# Design review: a minibinder for a Fibrobacter winged helix-turn-helix regulator

The target is a winged helix-turn-helix transcriptional regulator from Fibrobacter sp.

Target sequence: MALMDEIINIAKALSDSNRIRILLALRKQELCVCRIIEILNLAPSTVSKHIAVLKNAGLVESRKEEKWIYYQLPDSAKRSKNIQSALDWIIGSLSADPRIIQDSEKLLKILRQSPETICKKRVERKKRQQKKRGIN

Starting binder: NNYGFTAEQLVEILIDAAVNMYGVPYRIPSEVRARLAEAIEQGQTEAAVRIAVERRGLDEDDFEDLLELMRDLLQ

Predicted complex (target, then binder):
Amino acid sequence: MALMDEIINIAKALSDSNRIRILLALRKQELCVCRIIEILNLAPSTVSKHIAVLKNAGLVESRKEEKWIYYQLPDSAKRSKNIQSALDWIIGSLSADPRIIQDSEKLLKILRQSPETICKKRVERKKRQQKKRGIN
Amino acid sequence: NNYGFTAEQLVEILIDAAVNMYGVPYRIPSEVRARLAEAIEQGQTEAAVRIAVERRGLDEDDFEDLLELMRDLLQ
């Protein structure tokens, strides 16, 4: 990839508050998609779009298990210079931001629950919404 | 396409989004992946979404969400 294209893709990826929230949520550990959805409180398709943009920019990586997709920041030993600089800048600049602090507090609560529990709650909420629509 | 996604990247994005809709693993057979890739390469976005969800029984709201996702990525 040309250096200009990499920098432009990074800049585009960082130009959204929800994508920045995802990056900050991943700064200390990998997260399954259910936990990311719970932190952001956005539709799963919207979260998937944000993650796709972050992955294309090289700011996020994934690994697939039988049940879940897990996301993490790229391995620090394998980051390009531009990726390392962007992550250092964003994480260093925003760790004290009130929205990021609020997300971090929510994340602590979410990490006490298994991915099975979090995903089950999300599926149950969706079924409830579908029943209300169908009854009405 | 704002980020220059390849057809293979778009296939993976669509599959991952469909998995994320239900939080349940979904393996797509290689023949279905090939059909999906071909539909995306031909610009047949709606057909690609229908292929990706044909074994999951998604409702019309879920189908429309995935279609909007793909159209947004292709802009």

All structures and binding effects here are computed rather than measured, and may be mistaken.

## Round 1

The substitutions p.Tyr3Phe, p.Ile13Thr and p.Asp61Glu give a design predicted to bind more tightly than the start, and it becomes the reference. In the binder's N-terminal loop, Phe3 keeps the tyrosine's packing against target Lys12 and Val53 and its backbone hydrogen bond to target Asn56, so the hydroxyl appears dispensable. Thr13 in helix 1 still meets target Ala52, while Glu61 in helix 4 gives up a salt bridge to target Arg133.

Binder Met21 loses a backbone hydrogen bond to target Arg122 but gains packing against target Ser45, and binder Leu69 now reaches target Ser45 and Ser48. This added packing may explain the gain, though no single substitution can be credited.

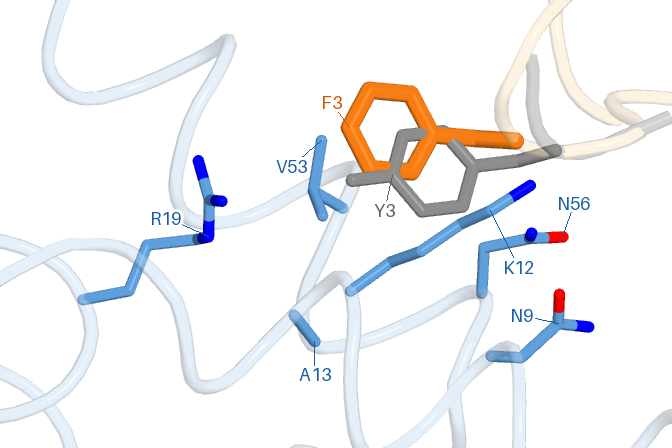
The p.Tyr3Phe site with target Lys12, Val53 and Asn56, showing the old side chain in gray, the new one in orange and target residues in blue. Dashes in these pictures mark polar contacts in a single prediction; the text counts only contacts that most of the models share.

## Round 2

With p.Gln9Glu, p.Glu12Asn and p.Ala17Thr, all in helix 1, the binder is predicted to bind much more weakly, and the reference stands. Glu9 touches target Asn56 without the glutamine's hydrogen bond, and neutral Asn12 loses the salt bridge to target Lys64. Where Ala17 only grazes target Ser48, Thr17 hydrogen-bonds to it and meets target Val33.

The pose shifts, and binder Asp16 loses its salt bridges to target Lys55 and Lys64. The new contacts probably cannot repay the lost charge pairing.

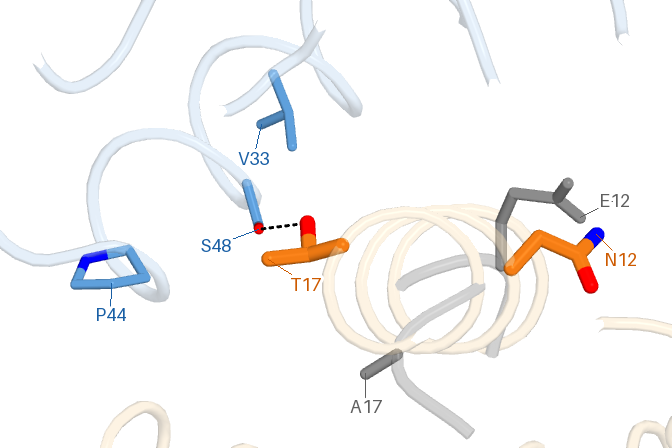
The p.Ala17Thr and p.Glu12Asn sites with target Val33, Pro44 and Ser48, the old binder overlaid on the new pose.

## Round 3

Alone, p.Pro25Gln is predicted to weaken binding and is dropped. In the loop after helix 1, Pro25 rests against target Glu66. Gln25 keeps that contact and adds packing and a backbone-to-backbone hydrogen bond with target Lys67, but binder Leu69 leaves target Ser48. Proline restricts the backbone, and that stiffness may be worth more than the extra contacts.

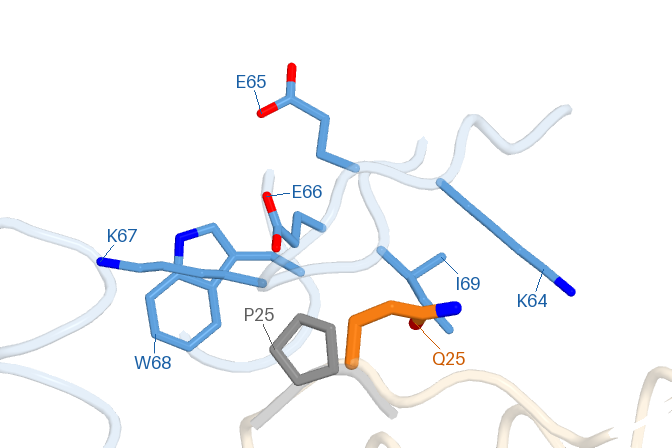
The p.Pro25Gln site beside the target stretch from Lys64 to Ile69.

## Round 4

The p.Ala17Lys variant is predicted to bind far more weakly, so alanine stays. Ala17 sits on helix 1, just brushing target Ser48. The variant cannot be placed reliably on the target, leaving its contacts unknown. A long, positive side chain plausibly lacks room here and suits a lysine-rich surface poorly.

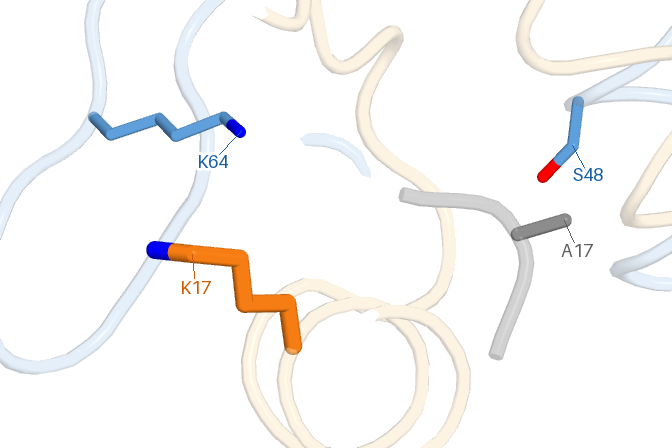
The p.Ala17Lys variant overlaid on the earlier pose, with target Ser48 and Lys64.

## Round 5

After p.Tyr22Phe, the binder is predicted to bind more tightly and becomes the reference. Neither ring at this helix 1 position holds a steady target contact in this comparison, but binder Glu12 gains a salt bridge to target Lys55. Removing the hydroxyl may help indirectly, by changing how the helix settles.

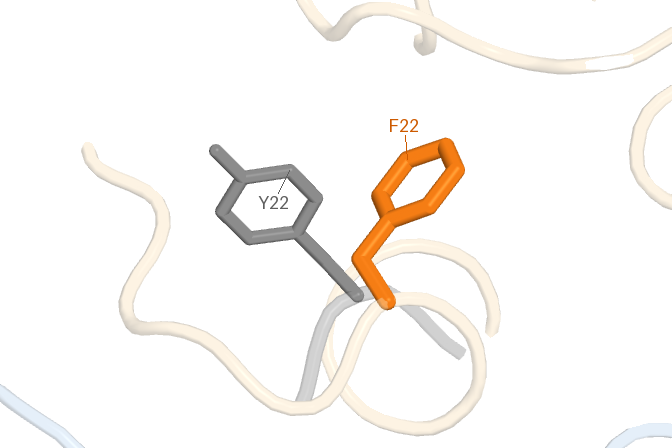
The p.Tyr22Phe site, with no target residue near enough to draw.

## Round 6

Combining p.Asn1Gln, p.Glu68Asp and p.Met70Leu makes predicted binding much weaker, and the set is discarded. Gln1 grazes target Lys12, whereas Asn1 has no lasting partner. Positions 68 and 70 in helix 4 make no stable target contact before or after. The contacts do not explain so large a loss.

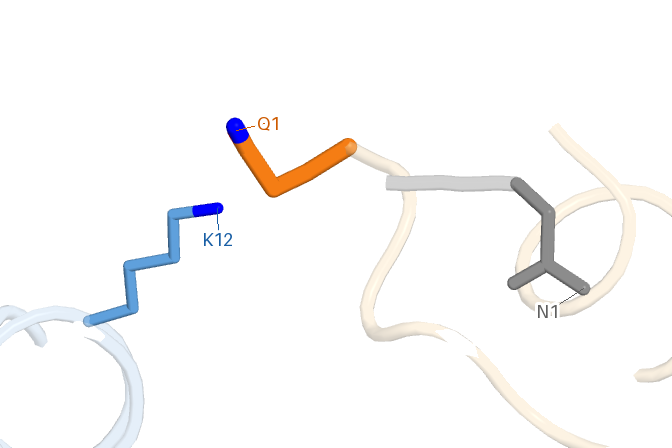
The p.Asn1Gln site with target Lys12, the old binder overlaid on the new pose.

## Round 7

With only p.Met70Leu, the design is predicted to bind more weakly, and methionine is retained. Neither side chain engages the target, yet binder Asn20 loses its hydrogen bond to target Tyr71. Replacing flexible methionine with branched leucine may disturb packing inside the binder. The loss is smaller than in round 6, suggesting that the other substitutions there also matter.

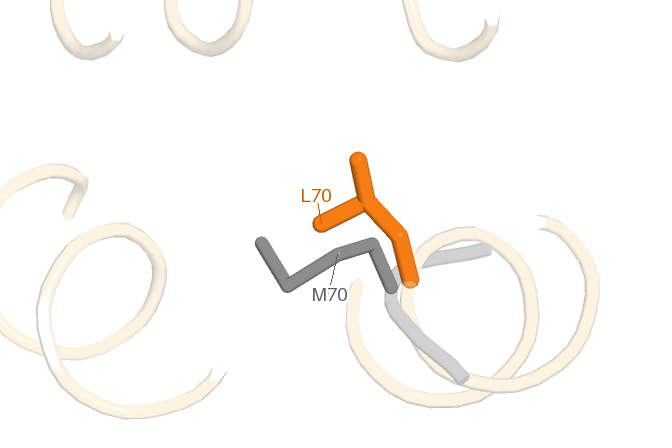
The p.Met70Leu site, with no target residue within drawing range.

## Round 8

A variant carrying p.Phe3Asn, p.Ala17Leu and p.Arg27His is predicted to bind much more weakly and is set aside. Small, polar Asn3 only skims target Asn56, losing the backbone hydrogen bond to it and the ring's packing against target Lys12 and Val53. Leu17 presses on target Ser48 more than alanine does, and loop residue His27 loses arginine's salt bridge to target Glu66.

Binder Asn2 also loses its backbone hydrogen bond to target Lys12, and binder Phe5 and Thr13 leave target Ala52. The ring at position 3 may anchor this region, although its effect is not isolated.

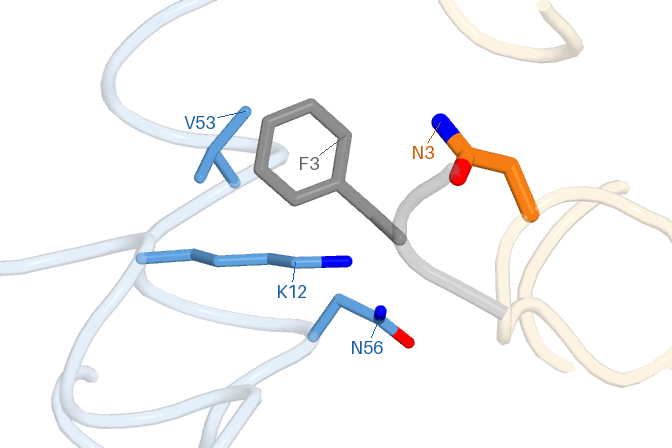
The p.Phe3Asn site with target Lys12, Val53 and Asn56.

## Round 9

Two reversions, p.Phe3Tyr and p.Thr13Ile, accompany p.Pro25Asp. Predicted binding is weaker, so the reference is unchanged. Tyr3 holds target Val53 and Asn56 but releases target Lys12, and Ile13 still meets target Ala52. Asp25 loses proline's packing against target Glu66 and Lys67, perhaps because the glutamate repels it.

Binder Glu12 also loses target Lys55, and binder Leu69 loses target Ser45 and Ser48. These contacts arrive with the gains of rounds 1 and 5, which supports their value.

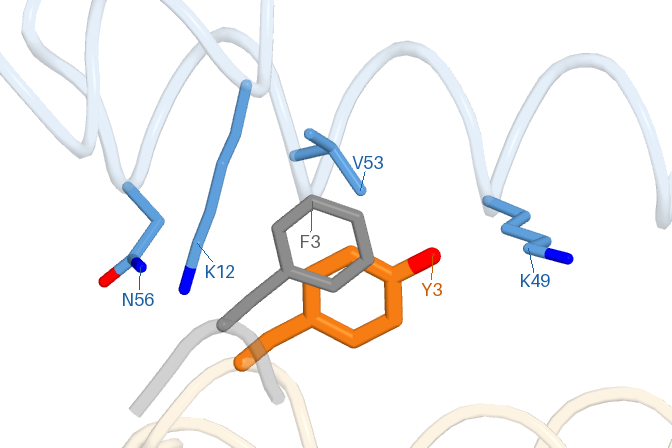
The p.Phe3Tyr site with target Lys12, Lys49, Val53 and Asn56.

## Round 10

The substitution p.Ala47Glu leaves predicted binding essentially unchanged and is not adopted. Neither residue at this helix 3 position has a steady target partner, so the added charge presumably has nothing to pair with.

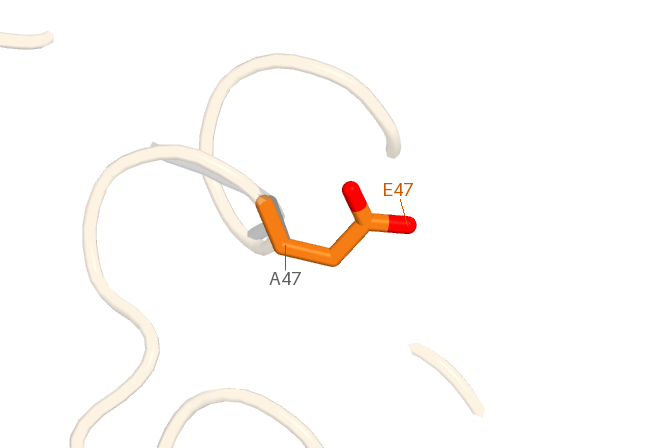
The p.Ala47Glu site, the old binder overlaid on the new pose, with no target residue close enough to show.

## Round 11

Carrying p.Asn1Gln by itself, the binder is predicted to bind far more weakly, and the reference holds. Asn1 has no regular target contact, and the slightly longer Gln1 only brushes target Lys12 and Ser15. This substitution could account for much of the loss in round 6, but the contacts offer no clear mechanism.

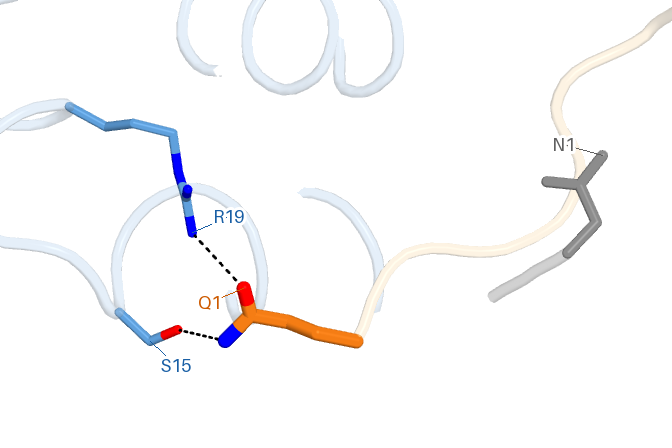
The p.Asn1Gln site with target Ser15 and Arg19, the old binder overlaid on the new pose.

## Round 12

Together, p.Phe5Met, p.Glu12Tyr and p.Asn20Tyr greatly weaken predicted binding, and none is kept. The variant has no dependable pose. In the reference, Phe5 lies against target Ala52 and Asn56, and Glu12 pairs with target Lys55 and Lys64. Binder Asn20 meets target Val33 and hydrogen-bonds to target Ser48 and Tyr71, with a backbone bond to target Arg122.

Tyrosine removes the charge at position 12 and may be too bulky at 20, while methionine removes the flat ring at 5. Any of these could contribute.

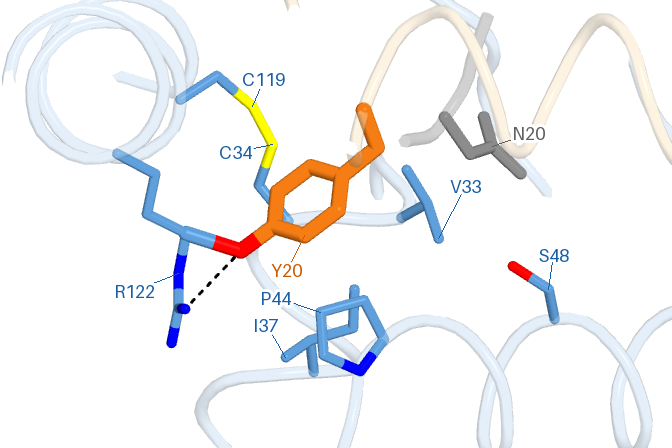
The p.Asn20Tyr site with nearby target residues, including Val33, Ile37, Ser48 and Arg122.

## Round 13

The design with p.Val19Glu, p.Pro25Gln and p.Leu73Glu is predicted to bind much more weakly and is rejected. Its placement on the target is uncertain. In the reference, Val19 meets target Ile69, Pro25 meets target Glu66 and Lys67, and Leu73 in helix 4 lies against target Lys49.

Putting charges into these nonpolar contacts is probably costly, on top of the proline loss seen in round 3. A nearby lysine need not call for an acid, since its hydrocarbon stem is also a packing surface.

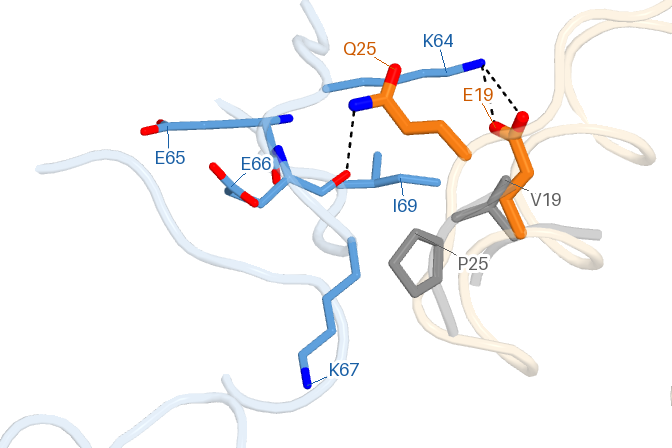
The p.Pro25Gln and p.Val19Glu sites with target Lys64, Glu66, Lys67 and Ile69.

## Round 14

With p.Asn1Gln, p.Arg55Glu and p.Asp65Glu, the binder is predicted to bind more tightly, and all three enter the reference. In helix 4, Glu65 packs against target Ser45, which the shorter aspartate scarcely reaches. Position 1 and helix 3 position 55 have no steady target contact before or after.

The longer reach at 65 may help, as may a more negative binder facing a basic site, but neither is isolated. Gln1 is strongly unfavorable alone in round 11, so its cost appears to be outweighed or dependent on context.

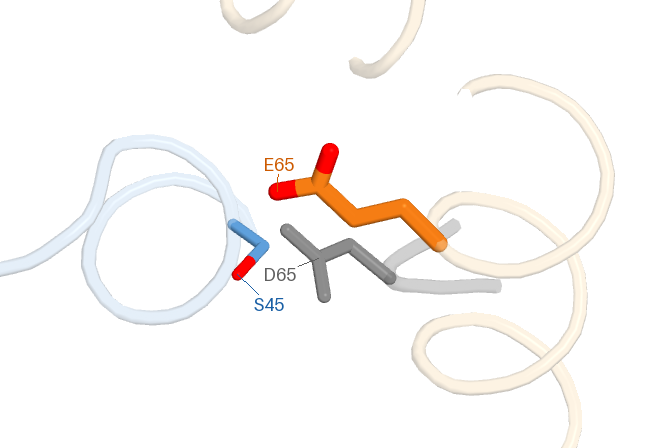
The p.Asp65Glu site with target Ser45.

## Round 15

Adding p.Ala39Met, p.Thr45Ile and p.Ile51Ala yields a design predicted to bind about as tightly as the reference, which stays. These positions in helices 2 and 3 hold no lasting target contact in either form. Binder Asn20 loses its hydrogen bond to target Ser48, apparently at little net cost.

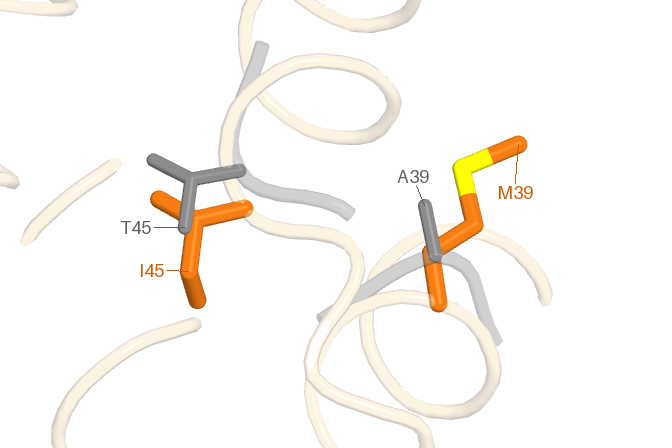
The p.Ala39Met and p.Thr45Ile sites, with no target residue near enough to appear.

## Round 16

The combination of p.Gln9Gly, p.Glu12Met and p.Glu65Asn is predicted to bind far more weakly and is not carried forward. Gly9 loses the hydrogen bond to target Asn56 and may loosen helix 1, while Met12 loses the salt bridges to target Lys55 and Lys64. Asn65 keeps its packing against target Ser45 and adds hydrogen bonds to target Ser45 and Thr46.

The binder shifts, gaining contacts with target Ser48, Trp68 and Ile69, while its N-terminal loop releases target Lys12 and Val53. As in round 2, new contacts seem unable to replace those lost when positions 9 and 12 change.

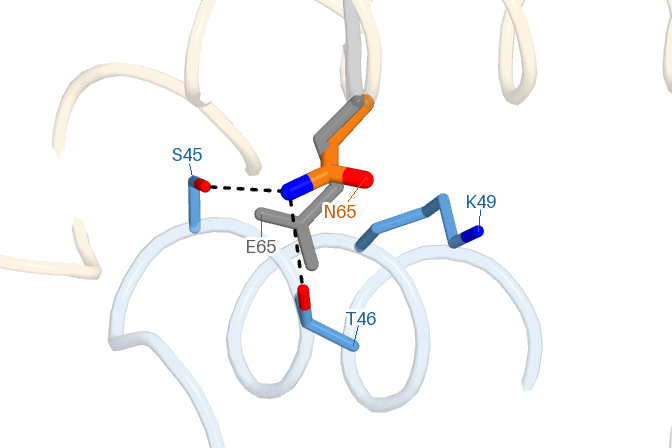
The p.Glu65Asn site with target Ser45, Thr46 and Lys49, the old binder overlaid on the new pose.

## The resulting design

The best design is the reference from round 14, predicted to bind much more tightly than the start, with a confidently modelled interface. It carries p.Asn1Gln, p.Tyr3Phe, p.Ile13Thr, p.Tyr22Phe, p.Arg55Glu, p.Asp61Glu and p.Asp65Glu.

Final sequence: QNFGFTAEQLVETLIDAAVNMFGVPYRIPSEVRARLAEAIEQGQTEAAVRIAVEERGLDEEDFEELLELMRDLLQ

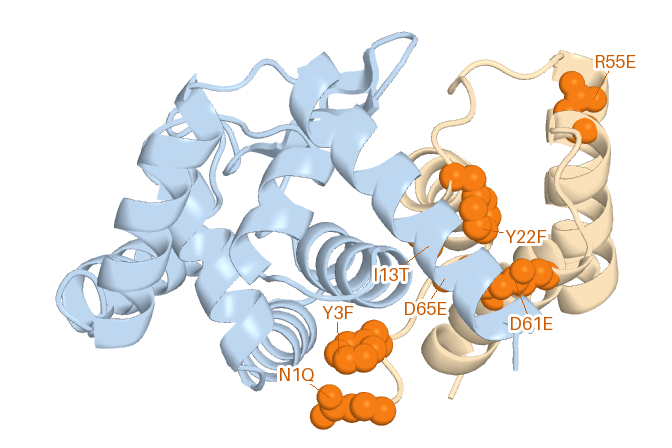
The whole final complex, with the target pale blue, the binder pale orange and side chains that differ from the start as orange spheres.

## What this target wants from a binder

In the N-terminal loop, the predictions favor aromatic rings at positions 3 and 5, covering target Lys12, Ala52, Val53 and Asn56. Along helix 1, they favor an amide at 9 for target Asn56, acids at 12 and 16 for the target's Lys55 and Lys64 patch, and a compact hydrogen-bonding residue at 20 for target Ser48 and Tyr71. Binder Thr13, Val19, Met21 and Phe22 supply packing in the final model, against target Ala52, Ile69, Pro44 and Lys126 respectively.

In the following loop, proline is preferred at 25, and binder Tyr26 hydrogen-bonds to target Lys64 and Glu66. On helix 4, binder Glu65, Leu69 and Leu73 lie along the target helix from Ser45 to Ala52, while binder Asp62 and Asp72 pair with target Lys126 and Lys49. Many of these preferences rest on grouped substitutions or modelled contacts alone.

The predictions argue against enlarging binder Ala17, though only lysine is tested there alone. They also disfavor neutralizing Glu12, putting polar or charged residues at packing positions 3, 19 and 73, and gaining contacts at the price of a shifted pose. Binder positions 39, 45, 47 and 51 appear tolerant, but positions 1 and 70 show that a residue with no steady target contact can still affect predicted binding.